# Side-chain changes in a nanobody against YhaJ

The target was YhaJ, a LysR-family transcriptional regulator from Pseudomonadota.

Target sequence, possibly a single domain: MAKERALTLEALRVMDAIDRRGSFAAAADELGRVPSALSYTMQKLEEELDVVLFDRSGHRTKFTNVGRMLLERGRVLLEAADKLTTDAEALSRGWETHLTIVTEALVPTPDLFPLIEKLATKSNTPAVDYH

Starting nanobody, numbered sequentially rather than by an antibody scheme: QVQLVEYGGGSVQAGGYLRLSCVASGSSISDFLMGWYRQAPGKERELVASIDIYRAEEYADSVKGRFTISRDNAKNTVYLQMNSLKPEDTAVYYCAALRFRRGGTRYWGQGTQVTVSS

Structure prediction before any mutation:
Amino acid sequence: MAKERALTLEALRVMDAIDRRGSFAAAADELGRVPSALSYTMQKLEEELDVVLFDRSGHRTKFTNVGRMLLERGRVLLEAADKLTTDAEALSRGWETHLTIVTEALVPTPDLFPLIEKLATKSNTPAVDYH
Amino acid sequence: QVQLVEYGGGSVQAGGYLRLSCVASGSSISDFLMGWYRQAPGKERELVASIDIYRAEEYADSVKGRFTISRDNAKNTVYLQMNSLKPEDTAVYYCAALRFRRGGTRYWGQGTQVTVSS
């Protein structure tokens, strides 16, 4: 039987939206999902972890202590995932953007060429485009 | 093992409002998917609104924006707030409970009449 993990970035984003919006309906609207899809995600998570994440005794949606802990630490993971995406995008385009800004800001400056030469020797990027 | 009793039905003019209550006994509703169904004469019973154990709500298209389901697990009660009522909403309204986890008996109330006149 293939193992299926229910603790995913999607599940954490669902928990985050529920906390910020105050209800499954409002969270589902924010995420572009139907409310029952969020319930399914939370049900699978509770079943896999064998915990209760929501206090169902009152009038409103409330997290249990375990649910609050998972949410708080889960937000750290969501931030890390977002930063990873941002860093990957920046790394992919960083050489072109960096060199363009330097040449636009400092041209004409004879002292700039030694700096560009040092950057080229520290990088595996393609040829530097001088402007 | 859960008994359901509906309250709040009656007659109202079009554009009016009613609030139905479904009081449960015998078991806590906290583990139940709760719903309101309705059946007009000569028609099949249809789902109007449901609310699951996580308070996720679903509505029939014909009532979206006009009806609101809610639950109060401490009072073992489910509500249906019906606004902007239309003659087409005339029906017997039934409360239903289904144990949310797999497998389980669906329980029905006896129903309450809602009549909306022009």

All structures and binding outcomes here were predicted by computer, with designs judged by a model's score for the interface rather than by experiment.

## The CDR2 loop

The first design carried p.Tyr54His + p.Glu57Leu in the binder's CDR2. Tyr54 had packed against target Phe24, Ser39, Met42, Gln43, Glu46 and Phe54 and hydrogen-bonded to Glu46, while binder Glu57 only grazed target Pro35. By the score, the design was inferior to the starting nanobody, which remained the incumbent. No reliable binding pose emerged. The smaller histidine may have filled the tyrosine's site poorly, although Leu57 could also have contributed.

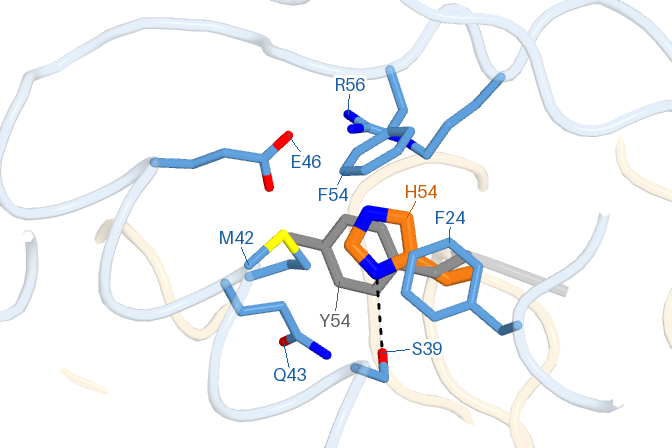
The p.Tyr54His change among target Phe24, Met42, Glu46 and Phe54, with the old side chain gray, the new one orange and target residues blue. In every panel, a dashed line is a polar contact in that particular model; the text goes by what most predictions agree on, which may be fewer bonds.

Next came p.Ala56Val, at a CDR2 position resting on target Phe24 and Pro35. This design was superior by the score and became the incumbent. Valine kept both partners, and its extra methyl groups probably covered their nonpolar rings more fully. Binder Tyr54 gained a hydrogen bond to the backbone of target Gln43, while those from binder Glu58 to target Ser36 and binder Asp72 to target His59 disappeared.

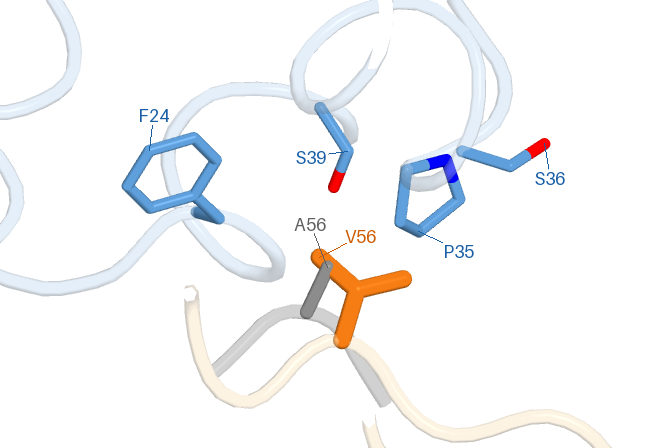
The p.Ala56Val change beside target Phe24, Pro35, Ser36 and Ser39.

In p.Ile53Ser + p.Glu58Leu, the replaced isoleucine had packed against target Arg56, and the glutamate had lain at the fringe of target Ser36. The pair proved inferior and was dropped. Ser53 reached Arg56 through a backbone hydrogen bond, and Leu58 made no lasting contact. Losing nonpolar cover for the arginine was a plausible cost, but the two changes could not be separated.

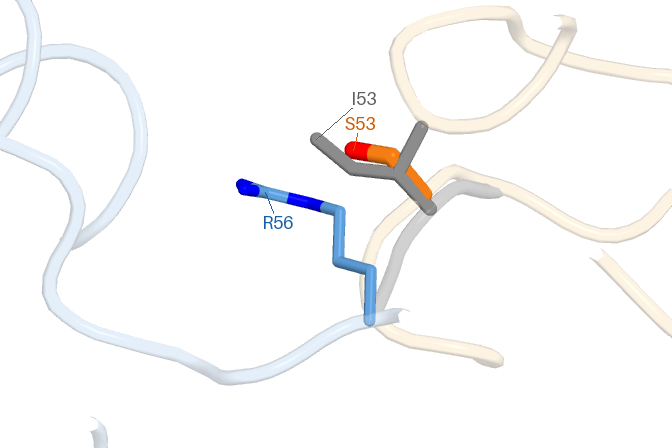
The p.Ile53Ser change next to target Arg56.

## CDR3 and the polar contacts of CDR1 and CDR2

Two CDR3 changes followed, p.Phe100Met + p.Gly104Asp. Phe100 had leaned on target Gln43, whereas Gly104 had no persistent partner. The score rated this design superior, and both changes were carried forward. Met100 still lay against Gln43, and Asp104 stayed clear of the target. A flexible methionine might have fitted better than a rigid ring, but the contacts did not explain the gain or assign it to either change.

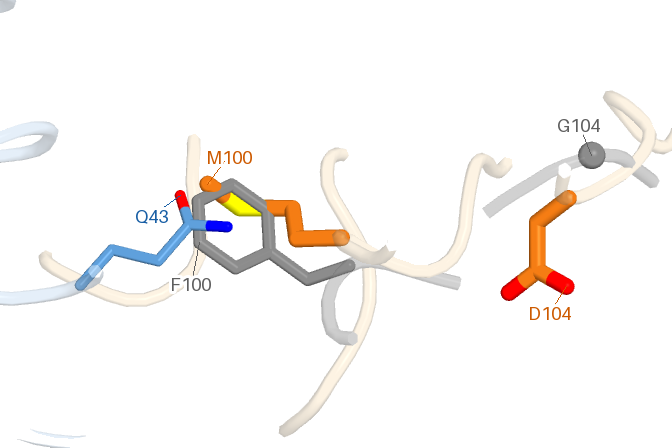
The p.Phe100Met + p.Gly104Asp changes, shown with target Gln43.

The design p.Asp31Asn + p.Arg101Leu altered CDR1 and CDR3 together. Asp31 had formed a salt bridge with target Arg56. Binder Arg101, paired with target Glu47 at the start, no longer held a steady contact. The result was inferior by the score, and the incumbent stood. Asn31 offered Arg56 a neutral hydrogen bond, Leu101 packed against target Tyr40, Gln43, Lys44 and Glu47, and binder Ile53 reached Gln43. The lost charge pair may have outweighed the added packing.

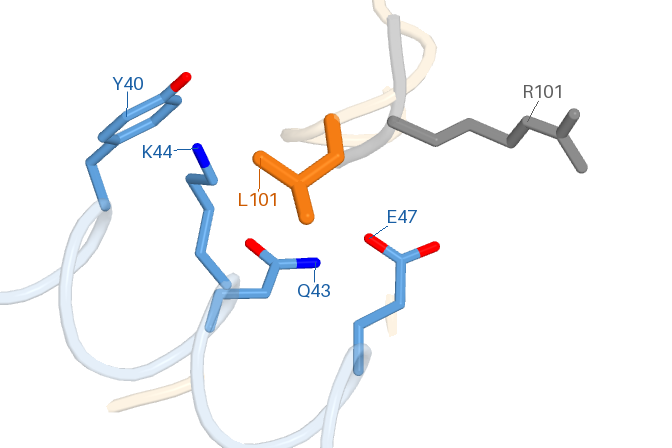
The p.Arg101Leu change near target Tyr40, Gln43, Lys44 and Glu47, with the earlier binder superimposed on the new pose.

The single change p.Asp52Ala removed a CDR2 carboxylate that had hydrogen-bonded to target Ser39. This design was far inferior and was discarded. It yielded no dependable pose. Because alanine's methyl group cannot accept a hydrogen bond, the result suggested that the aspartate helped position the loop, through Ser39, by supporting the loop's own shape, or both.

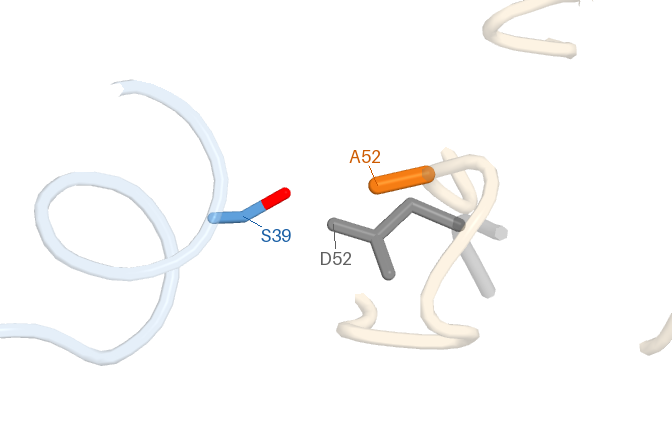
The p.Asp52Ala change opposite target Ser39.

In p.Arg101Leu + p.Gly103Pro, both replaced CDR3 residues had lacked a stable target contact. Superior by the score, this design took over as incumbent. Leu101 again lay against target Tyr40, Gln43, Lys44 and Glu47, where an aromatic ring and the carbon stems of polar side chains could accommodate a nonpolar group. Binder Ile53 gained packing with target Gln43, and target Arg56 gained contacts with binder Tyr54 and the backbone of binder Ser30. Pro103 made no steady contact but might have stiffened the loop. The contrast with the earlier leucine design pointed to Asn31 as a liability, though a benefit from proline could also have explained it.

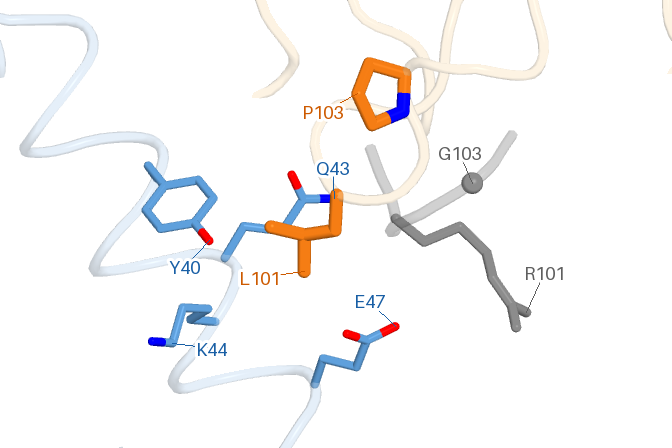
The p.Arg101Leu + p.Gly103Pro changes with target Tyr40, Gln43, Lys44 and Glu47, the earlier binder overlaid on the new pose.

## Around target Arg56, Gln43 and Glu47

The next design combined p.Asp31Tyr + p.Glu58Pro. Binder Asp31 had held its salt bridge to target Arg56, and binder Glu58 had by then regained its hydrogen bond to target Ser36. The score placed the design far below the incumbent. Tyr31 only brushed Arg56, and Pro58 had no regular partner. Two polar links were thus lost together, and proline, which lacks a backbone amide hydrogen, may also have disturbed the strand leaving CDR2.

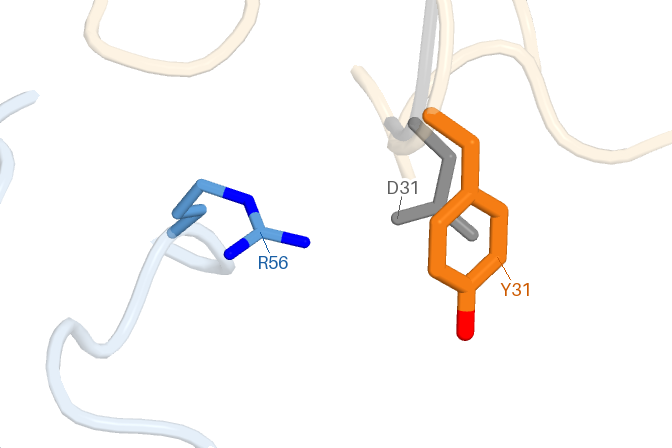
The p.Asp31Tyr change beside target Arg56.

With p.Ile53Trp + p.Glu58Gln, the changes fell on an isoleucine touching target Gln43 and Arg56 and on the glutamate bonded to target Ser36. This pair was far inferior and was not retained. Trp53 kept the isoleucine's partners, but Gln58 scarcely reached Ser36. Binder Tyr54 lost its packing with target Arg56 and its backbone hydrogen bond to target Thr61, and binder Met100 lost contact with target Ser39. The bulky indole may have displaced its neighbours, adding to any cost of neutralizing position 58.

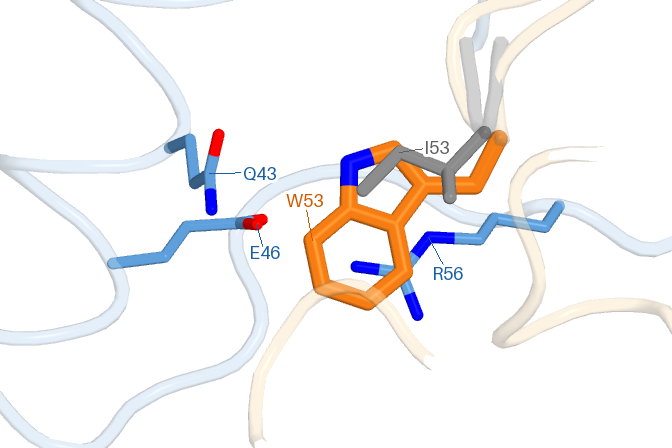
The p.Ile53Trp change among target Gln43, Glu46 and Arg56.

The change p.Arg102Lys exchanged one positive side chain for another at a CDR3 position that had formed a salt bridge with target Glu47. The two designs were comparable by the score, so the incumbent stayed. Lys102 made no persistent target contact. That particular bridge therefore seemed to add little, although the comparison did not test whether a positive charge nearby mattered.

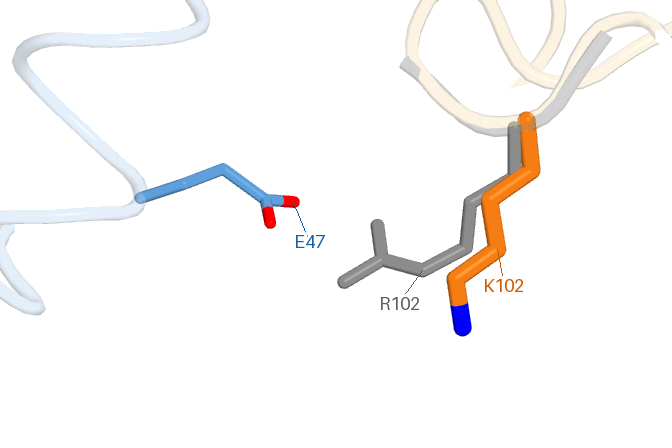
The p.Arg102Lys change near target Glu47.

The design p.Ile53Leu + p.Met100Phe swapped an isoleucine for its isomer and restored the starting phenylalanine. Ile53 had packed against target Gln43 and Arg56, and Met100 against target Ser39 and Gln43. By the score it was inferior, and neither change was kept. Both new residues retained those partners, and Phe100 added target Tyr40. However, binder Ser30 lost its backbone bond to Arg56, and binder Tyr54 lost its links to target Arg56 and Thr61. Either altered shape could have shifted the binder enough to offset the extra contact.

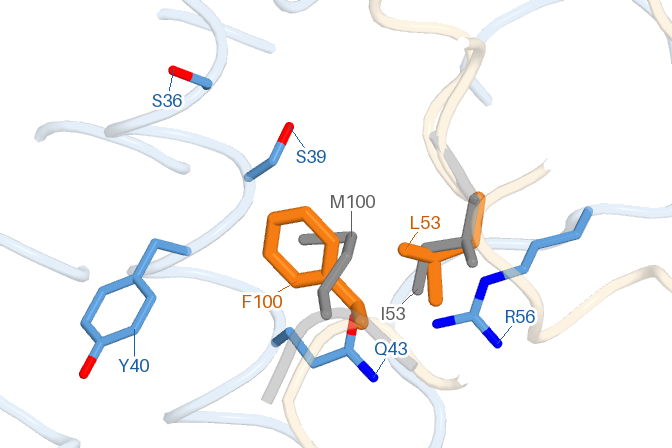
The p.Ile53Leu + p.Met100Phe changes with target Ser36, Ser39, Tyr40, Gln43 and Arg56.

## The CDR2 tip and the CDR1 edge

Adjacent CDR2 residues were replaced in p.Tyr54Gln + p.Arg55Asp. Tyr54 had occupied its site between the target's helix and loop residues, hydrogen-bonding to Glu46, Thr61 and the Gln43 backbone. Binder Arg55 had packed against target His59 and bonded to the backbones of target Gly58 and His59. The design was far inferior by the score and was set aside. No trustworthy pose was found. Glutamine lacked the ring and aspartate could not donate hydrogen bonds as arginine did, so either could have been responsible.

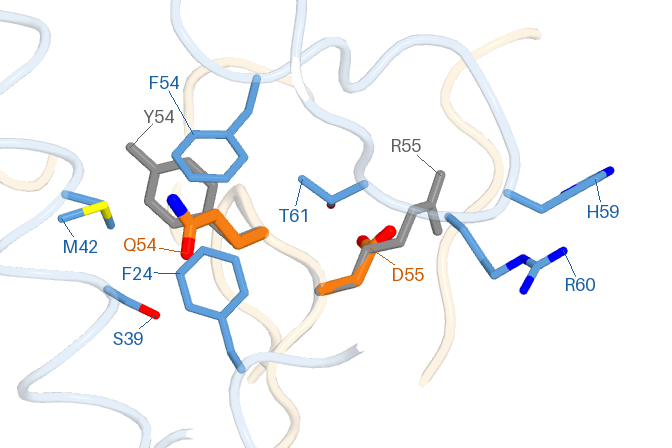
The p.Tyr54Gln + p.Arg55Asp changes overlaid on the incumbent's pose, near target Phe24, Met42, Phe54, His59 and Thr61.

In p.Arg55Lys + p.Glu58Tyr, the binder gave up the arginine bonded to the target's Gly58 and His59 backbone and the glutamate bonded to target Ser36. The score judged the result inferior, leaving the incumbent in place. Lys55 kept only the bond to Gly58, and Tyr58 found no steady partner. Lysine's single amino group probably could not span the loop as arginine's broad guanidinium had, though the lost Ser36 bond may have mattered too.

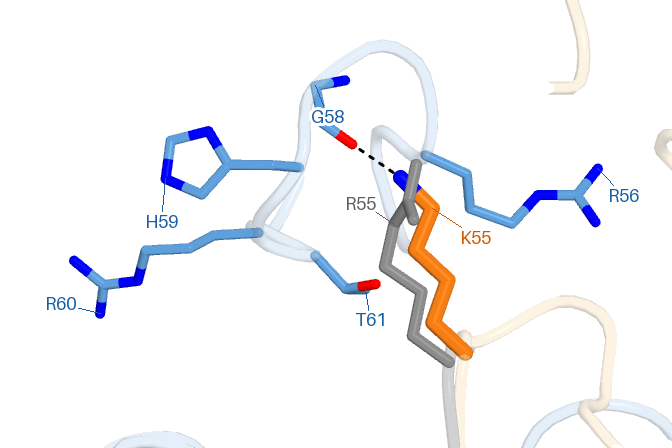
The p.Arg55Lys change along target Arg56, Gly58, His59, Arg60 and Thr61.

Next, p.Tyr54Leu + p.Met100Tyr replaced the extensively packed CDR2 tyrosine and the CDR3 methionine lying on target Ser39 and Gln43. This design ranked far inferior and went no further. Leu54 touched only target Phe24, Gln43 and Phe54, with none of the tyrosine's hydrogen bonds, while Tyr100 met target Tyr40 and Gln43. Binder Asp52, Val56 and Glu58 gained contacts along the target helix, but binder Ser30 and Arg55 lost bonds to the target loop. Nonpolar character alone appeared insufficient at position 54, although Tyr100 might have shared the blame.

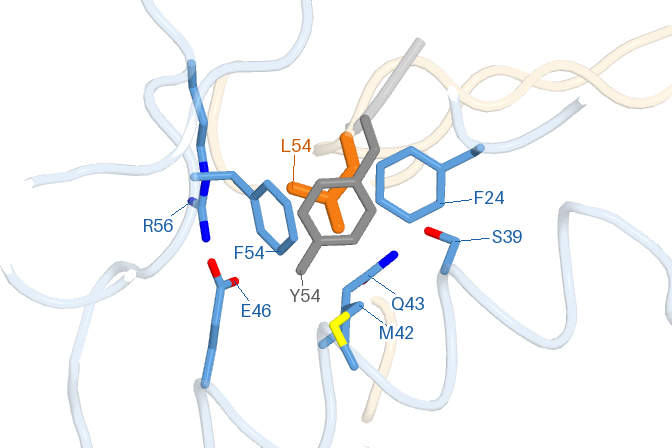
The p.Tyr54Leu change among target Phe24, Met42, Gln43, Glu46 and Phe54.

The pair p.Asp31Gln + p.Glu58Pro altered the binder's salt bridge to target Arg56 and its hydrogen bond to target Ser36. Far inferior by the score, it did not displace the incumbent. Gln31 made only glancing contact with target Gln43 and Arg56, and Pro58 held no steady contact. The resemblance to the Tyr31 design suggested a shared cause: the missing charge, the proline, or both.

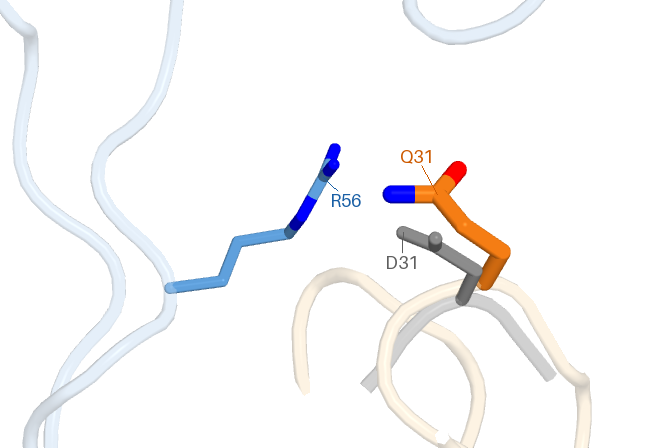
The p.Asp31Gln change facing target Arg56.

The change p.Asp31His acted alone on the aspartate paired with target Arg56. The design was inferior and was not adopted. His31 hardly met the arginine, and binder Tyr54 also lost its packing there. This isolated a cost of replacing Asp31, most likely the loss of its negative charge. The steeper declines with Pro58 hinted that proline had imposed an additional penalty.

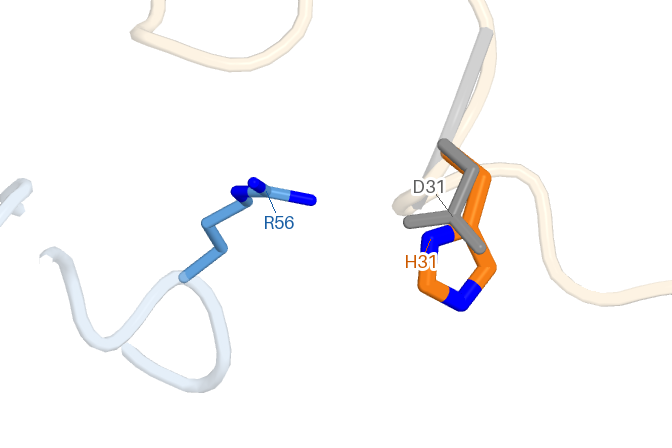
The p.Asp31His change next to target Arg56.

In p.Tyr54Ser + p.Leu101Glu, the tyrosine had spanned the site lined by target Phe24, Met42 and Phe54, and the leucine had covered target Tyr40, Gln43, Lys44 and Glu47. The score found this design far inferior, and the incumbent held. The model could not place the binder with confidence. Serine would have left most of the site empty, and glutamate would have brought a negative charge near Glu47, but their effects were not separable.

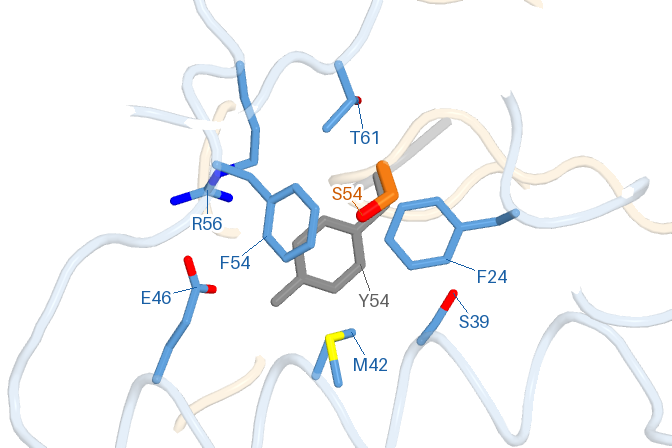
The p.Tyr54Ser change superimposed on the incumbent's pose, with target Phe24, Met42, Glu46, Phe54 and Thr61.

The single change p.Tyr54Arg put a long, charged side chain in place of the ring that had packed against target Phe24, Met42 and Phe54 and bonded to target Glu46. It was far inferior by the score and was rejected. Again no credible pose resulted. Although arginine could in principle have paired with Glu46, the site apparently favored a flat aromatic group over a buried charge.

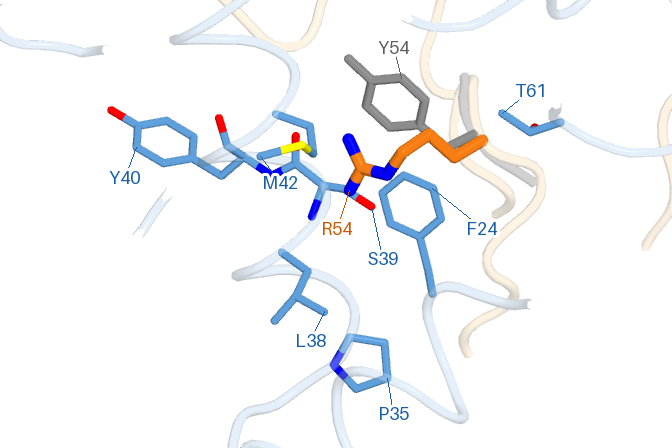
The p.Tyr54Arg change overlaid on the incumbent's pose, near target Phe24, Pro35, Leu38, Tyr40 and Met42.

## The assembled interface

The best design overall carried p.Ala56Val + p.Phe100Met + p.Arg101Leu + p.Gly103Pro + p.Gly104Asp. It was far superior to the starting nanobody by the score, and its interface was predicted with moderate confidence.

Final sequence: QVQLVEYGGGSVQAGGYLRLSCVASGSSISDFLMGWYRQAPGKERELVASIDIYRVEEYADSVKGRFTISRDNAKNTVYLQMNSLKPEDTAVYYCAALRMLRPDTRYWGQGTQVTVSS

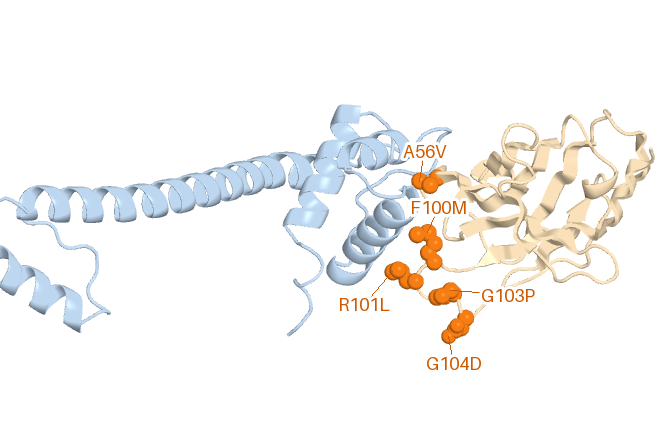
The complete final complex, with the target pale blue, the binder pale orange and side chains differing from the start as orange spheres.

Above all, the predictions favored an intact CDR2 core. Binder Tyr54 supplied a ring for the site around target Phe24, Met42 and Phe54 and a hydroxyl for target Glu46, and every design replacing it was inferior. Binder Asp52 supplied a hydrogen-bond acceptor for target Ser39, and binder Val56 provided compact nonpolar cover for target Phe24 and Pro35. In CDR1, a negative charge at position 31 suited target Arg56.

Paired changes gave less certain support to binder Ile53 against target Gln43 and Arg56, binder Arg55 along the target loop, and binder Glu58 near target Ser36. In CDR3, the favored designs laid nonpolar Met100 and Leu101 on the helix around target Gln43, with Pro103 and Asp104 making no steady contact. Position 102 tolerated lysine. The predictions argued against replacing Tyr54, removing either carboxylate at 31 or 52 and, more tentatively, placing a bulky ring at 53 or proline at 58.